Side-chain substitutions in a nanobody against TsaE

The starting design was a 119-residue nanobody modelled against a mostly helical face of TsaE, a tRNA threonylcarbamoyladenosine biosynthesis protein from Planctomycetaceae. All structures and binding effects described here were computed, and none has been checked by experiment.

Target sequence: MLEKQLNTFLANELETLKAGRFLGMSCQEPLIVLLSGQLGAGKTTLTRGIVEGLGGVIDDVSSPTFTLIHEYQARLSVYHLDTYRLKTSAEFFELGVDELLESEAVVLIEWPELVSEYLPADRLEIEIFHQPENTRELTAQATGPTACRVLEKWRELLRDP

Starting nanobody: QVQLAETGGGLVQPGGARTLSCAASESVSSFNTTGWYRQAPGKPRELVAEIDSNGRKLYGDSLKGRFTISRDNAANTVNLQMNNLAPEDTALYYCNAVGERGGEYYNYWGQGTQVTVSS

In silico complex, binder last:
Amino acid sequence: MLEKQLNTFLANELETLKAGRFLGMSCQEPLIVLLSGQLGAGKTTLTRGIVEGLGGVIDDVSSPTFTLIHEYQARLSVYHLDTYRLKTSAEFFELGVDELLESEAVVLIEWPELVSEYLPADRLEIEIFHQPENTRELTAQATGPTACRVLEKWRELLRDP
Amino acid sequence: QVQLAETGGGLVQPGGARTLSCAASESVSSFNTTGWYRQAPGKPRELVAEIDSNGRKLYGDSLKGRFTISRDNAANTVNLQMNNLAPEDTALYYCNAVGERGGEYYNYWGQGTQVTVSS
């Protein structure tokens, strides 16, 4: 039985990076990933991990808050979007995101709330919460068959001994 | 099936040193990463050190300078040299490896070896 939800504890920034690495290793086909969480919660660190797990170079991974879209080369192309500064969903579509969603890529969207209702239903929804002592809690939910396959593999890689 | 076997645990005096060794049933150089984690009672598991297929090493932040990971391809082991041990280092230490088999990635764990630093 495939569970559609995952919760895990992240002791520090390196654990956030490794969780992302395992997620990237779990991606064998195009996937939409929605990343929610407070400013500084670790969304960009998780993204660095995902790019690394897909076999990409992480030195250039940074928050696209001002540029709106970054592209990283890896086993699957990675489009990293940040909608925090957008005022309307119309601005989102003016970026040409529809073409990205149809491509053979992993599409990572930070601050997805404004646009989430306009995105395909099959996606992985991740939230990272600040916790005491500079730790984090990560929750994820898969909302379709591709996301469920990825989440199950990710859970297997994250499993404690 | 990949098997990982830890040796080298035990009781150590504060300030002491110890080397943990992890023997693998397959070539240690064939894994994407190999390394060591630890878990103290009531605490989350944490990364101690890892080494990737290219020899790049990563260490947990609080352990920098005291612990050294190395890979011995001839002995087919991954070793953790621990120096200046303190009671806070008391934990169950696990060997870990991540590798690709048949297009899928797998995370392998040893059974763990206990290191206890007397207080």

Numbering is sequential along each chain rather than by an antibody scheme, and residues are the nanobody's unless labelled as the target's. In CDR2, Glu50 formed salt bridges with target Lys18 and Arg21, and Arg56 paired with target Glu52. In CDR3, Val98, Tyr105 and Asn107 covered a hydrophobic patch of target Phe22, Met25 and Leu157. The framework also took part, with Tyr37 hydrogen bonding to target Lys18, Leu47 resting on target Leu14, and Arg45 pairing with target Asp160.

Round 1. Arg56His with Asn107Met sent computed binding sharply down from the start, which served as the first reference. Arg56 had paired with target Glu52, and Asn107 had hydrogen bonded to the backbone of target Leu157. Mostly neutral histidine and nonpolar methionine probably suited those roles poorly, but the variant could not be placed reliably.

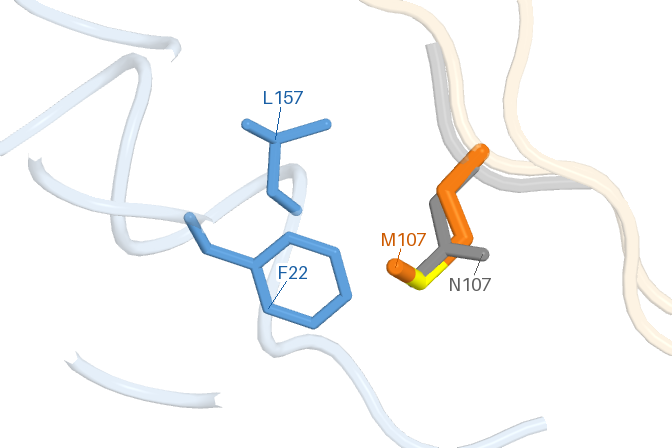
Asn107Met laid onto the reference pose near target Phe22 and Leu157, with the old side chain gray, the new one orange and target residues blue. Each close-up shows one of several predicted models, with close polar atoms joined by dashes; only those that persist from model to model count as bonds in the text.

Round 2. Glu50Gln with Tyr106Val was predicted to be very damaging. No dependable complex emerged. Glutamine lacks the charge that Glu50 offered target Lys18 and Arg21, making it the likelier culprit, since Tyr106 had only grazed target Lys153 and Leu157.

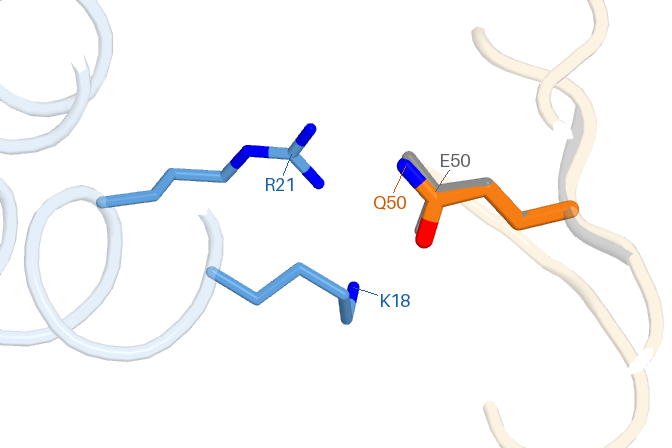
Glu50Gln overlaid on the reference pose beside target Lys18 and Arg21.

Round 3. The Tyr59Arg and Asn107Asp variant was predicted to bind far worse, and its placement was uncertain. Tyr59 had brushed target Leu14, and aspartate cannot donate a side-chain hydrogen bond as Asn107 presumably did to target Leu157. Both substitutions also introduced charge near nonpolar surface.

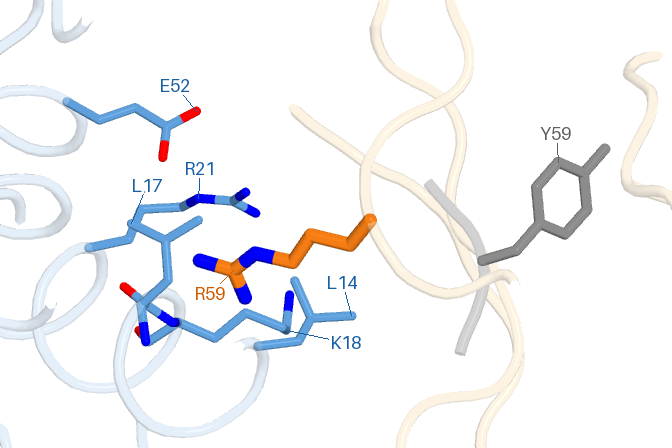
Tyr59Arg on the reference pose, with target Leu14, Leu17, Lys18, Arg21 and Glu52.

Round 4. With Arg56Phe and Tyr105Asp, computed binding fell steeply, leaving no trustworthy pose. Phenylalanine could not keep the salt bridge to target Glu52, and a small carboxylate seemed a poor replacement for the ring lying on target Met25 and Leu157.

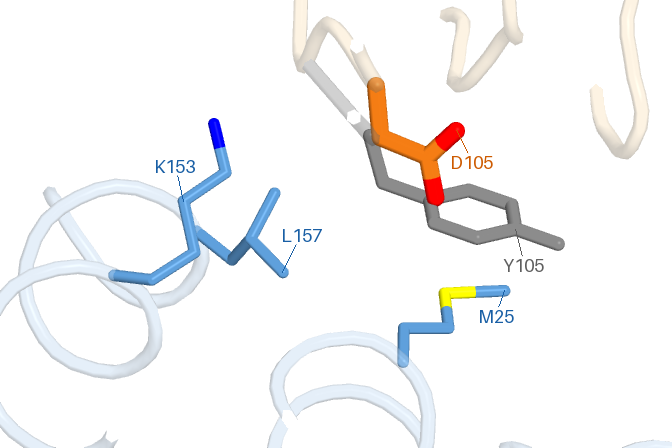
Tyr105Asp on the reference pose near target Met25, Lys153 and Leu157.

Round 5. Thr33Trp plus Val98Leu was predicted to be strongly damaging. Thr33, in CDR1, had scarcely reached target Arg21, while Val98 had sat against target Phe22 and Met25. Both replacements added bulk, so crowding was plausible, though the model was too uncertain to show it.

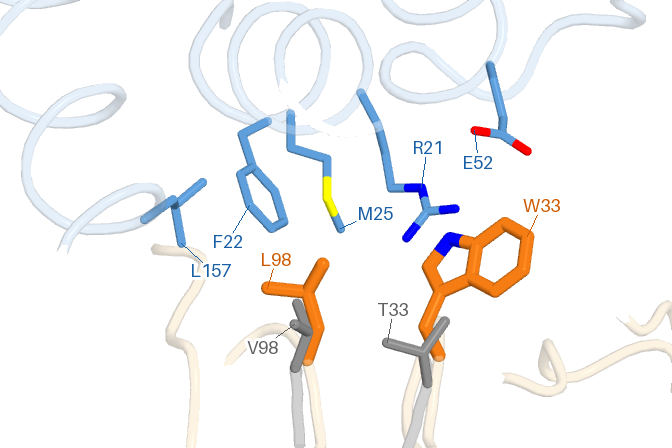
Val98Leu and Thr33Trp with target Arg21, Phe22, Met25, Glu52 and Leu157.

Round 6. Glu50Ile and Tyr106Phe lowered computed binding greatly, and no clear binding mode remained. Peripheral Tyr106 lost only a hydroxyl, whereas isoleucine could offer target Lys18 and Arg21 no countercharge. As in round 2, this suggested a need for the acid.

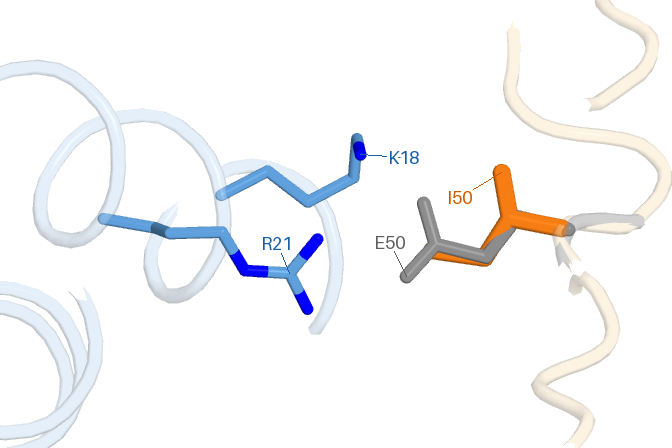
Glu50Ile superimposed on the reference pose beside target Lys18 and Arg21.

Round 7. Thr33Trp plus Val98Thr was predicted to be advantageous and became the reference. Trp33 lay against target Arg21 and Glu52 and hydrogen bonded to the latter, its broad indole covering surface that threonine had hardly reached. Thr98 still contacted target Phe22 but no longer Met25. The pose shifted, adding a backbone hydrogen bond from Leu47 to target Asn12 and breaking a salt bridge from Glu104 to target Lys153. Only position 98 differed from round 5, so alongside Trp33, threonine was clearly preferred to leucine, perhaps for its smaller size or its hydroxyl.

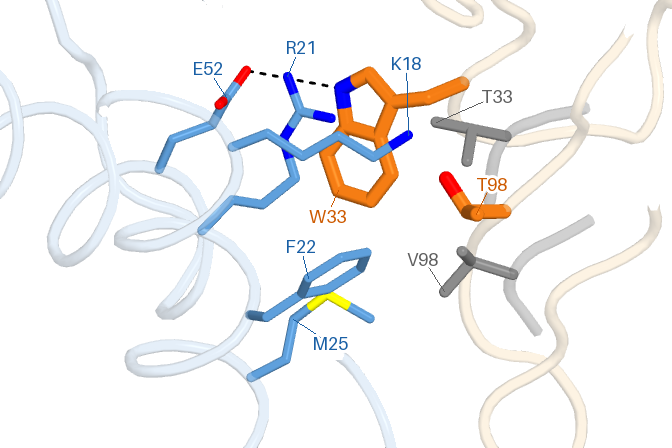
Val98Thr and Thr33Trp with target Lys18, Arg21, Phe22, Met25 and Glu52.

Round 8. Tyr59Leu with Tyr105Asp was predicted to bind much worse, without a credible pose. Tyr59 had been marginal, but Tyr105 had covered target Met25 and Leu157 and hydrogen bonded to target Gln28 and the Met25 backbone. Aspartate on that greasy patch was again the main suspect.

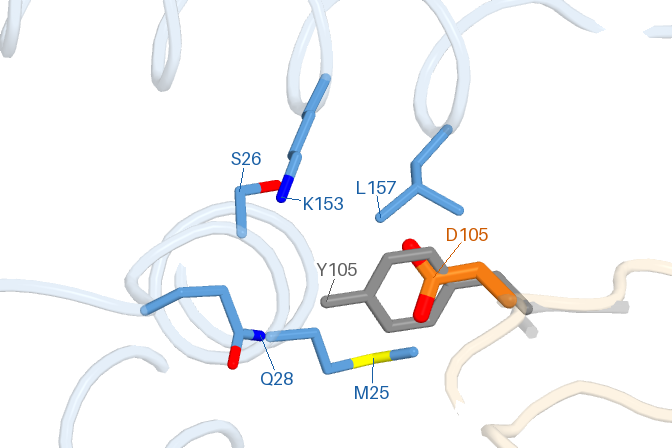
Tyr105Asp among target Met25, Ser26, Gln28, Lys153 and Leu157.

Round 9. Computed binding went down with Trp33Ser and Gly99Ala. Serine only skimmed target Lys18 and Arg21, giving up the indole's packing on target Arg21 and Glu52, which likely explained the decline. Ala99 also lost glycine's faint contact with target Met25.

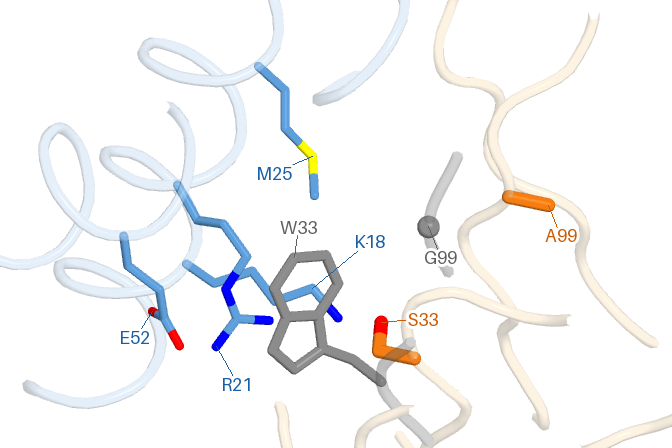
Trp33Ser and Gly99Ala with target Lys18, Arg21, Met25 and Glu52.

Round 10. Computed binding went up with Lys57Pro and Tyr105Leu, and both were carried forward. Leu105 kept the packing on target Met25 and Leu157 without tyrosine's hydrogen bonds, suggesting that nonpolar cover was what mattered there. Elsewhere, Asn107 regained its hydrogen bond to target Leu157, and Trp33 lost its own to target Glu52. Position 57 made no lasting contact before or after, though proline may have stiffened CDR2.

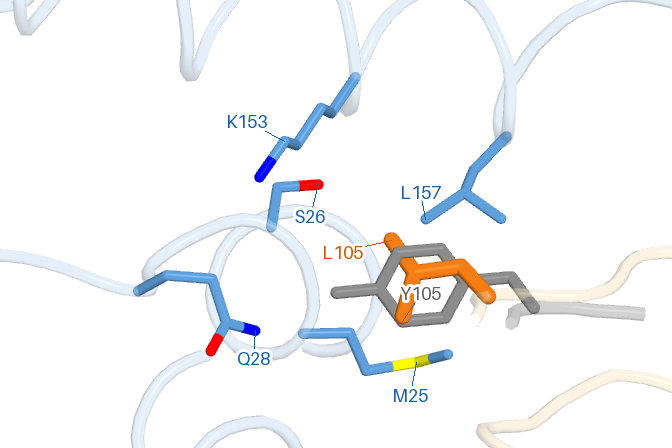
Tyr105Leu among target Met25, Ser26, Gln28, Lys153 and Leu157.

Round 11. Phe31Leu with Tyr59Met was predicted to bind better, giving a new reference. Position 31 in CDR1 stayed off the target, Met59 brushed target Leu14 as tyrosine had, and Leu58 eased away from that same residue. These contacts did not explain the gain.

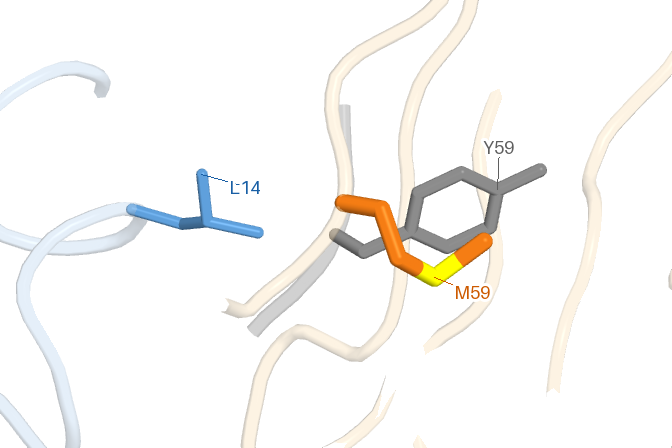
Tyr59Met beside target Leu14.

Round 12. The reversions Thr98Val and Leu105Tyr were together predicted to be severely damaging. Val98 still met target Phe22, but Tyr105 packed on target Met25 alone, without Leu157, and Glu50 lost its packing against target Lys18. Poorer fit may have contributed, although the contact changes were modest for so large a drop.

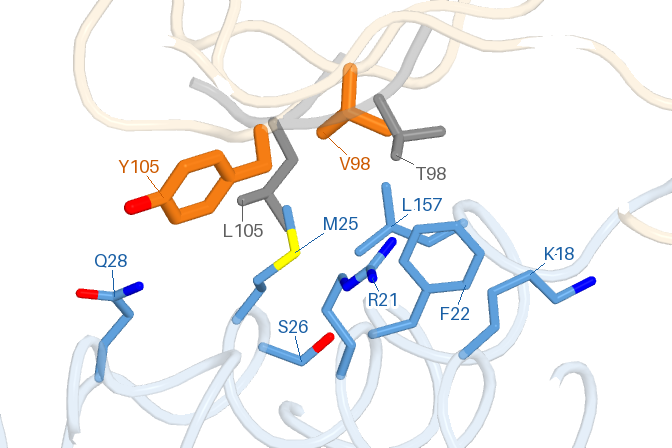
Leu105Tyr and Thr98Val with target residues including Lys18, Phe22, Met25 and Leu157.

Round 13. Leu58Phe and Tyr106Asp drove computed binding far down. Phe58 settled on target Leu17, which leucine had only grazed, while Asp106 lost tyrosine's light touch on target Leu157. Meanwhile Thr98 came off target Phe22, Arg45 came off target Pro161, and the nanobody's Asp52 approached target Glu52. Lost packing and charge repulsion may have outweighed the new contact.

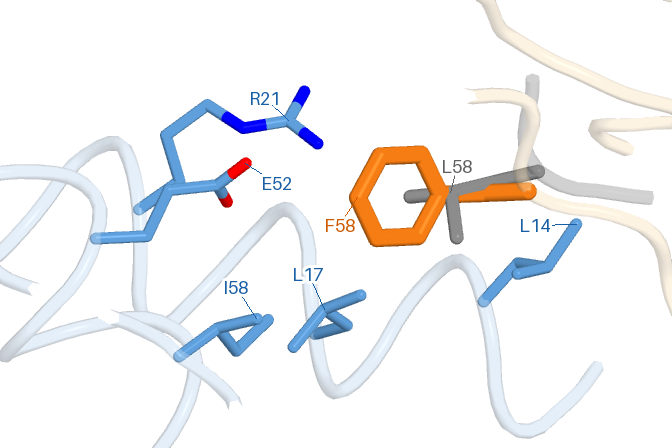
Leu58Phe with target Leu14, Leu17, Arg21, Glu52 and Ile58.

Round 14. Arg56Ile with Thr98Ile was predicted to bind far worse and could not be positioned with confidence. Arg56 no longer had a steady partner in the reference, so suspicion fell on the larger isoleucine where Thr98 had met target Phe22.

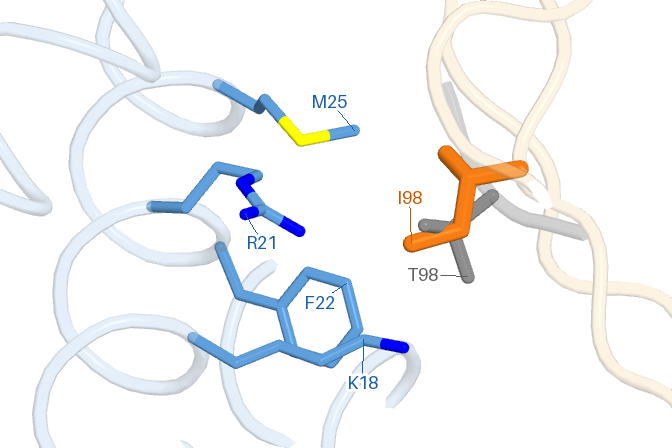
Thr98Ile on the reference pose near target Lys18, Arg21, Phe22 and Met25.

Round 15. Arg56Thr and Thr98Val cut computed binding heavily, and the pose was unresolved. Valine is about the size of threonine, so bulk alone could not explain a preference at 98. The hydroxyl may have mattered, although no hydrogen bond from it to the target was seen, and a role for Arg56 remained possible.

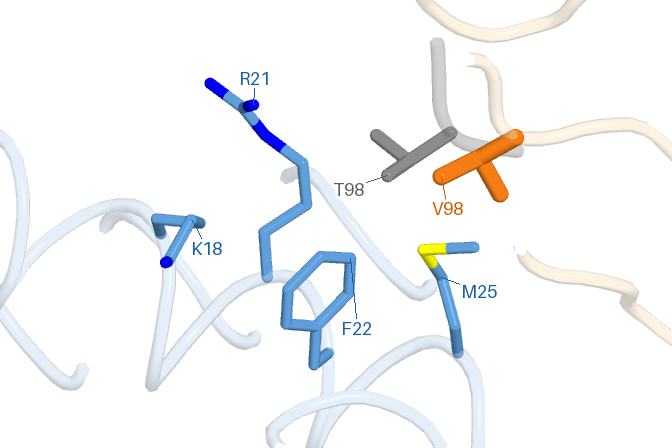
Thr98Val near target Lys18, Arg21, Phe22 and Met25.

Round 16. Trp33Tyr with Thr98Ile was predicted to be highly damaging, with no reliable complex to inspect. Tyrosine may have covered target Arg21 and Glu52 less well than tryptophan, and isoleucine again replaced the small polar residue beside target Phe22.

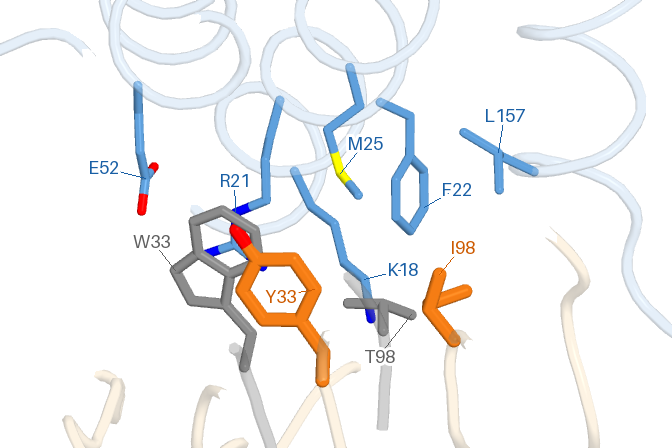
Trp33Tyr and Thr98Ile with target residues including Arg21, Phe22, Met25 and Glu52.

The best design overall came from round 11 and carried Phe31Leu, Thr33Trp, Lys57Pro, Tyr59Met, Val98Thr and Tyr105Leu. It was predicted to bind far better than the start, with a confidently modelled interface.

Final nanobody: QVQLAETGGGLVQPGGARTLSCAASESVSSLNWTGWYRQAPGKPRELVAEIDSNGRPLMGDSLKGRFTISRDNAANTVNLQMNNLAPEDTALYYCNATGERGGELYNYWGQGTQVTVSS

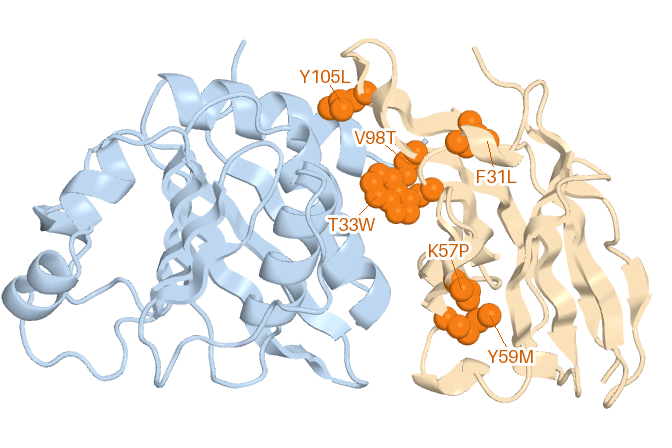
The final complex, with the target pale blue, the nanobody pale orange and side chains that differ from the start as orange spheres.

For this target, the predictions favored glutamate at 50 facing target Lys18 and Arg21, tryptophan at 33 across target Arg21 and Glu52, and small, polar threonine at 98 beside target Phe22. They also favored hydrophobic leucine at 105 on target Met25 and Leu157, with a hydrogen bond donor at 107. Unvaried residues supported these, with Tyr37 and Asn96 bonding to target Lys18, Leu47 lying along target Leu14 and Glu15, Arg45 pairing with target Asp160, and Trp109 covering target Pro161. The predictions disfavored designs that removed the charge at 50, shrank Trp33, put aspartate at 105 to 107, or paired Trp33 with an aliphatic residue at 98. Because substitutions came in pairs, most of these single-position preferences remained inferences.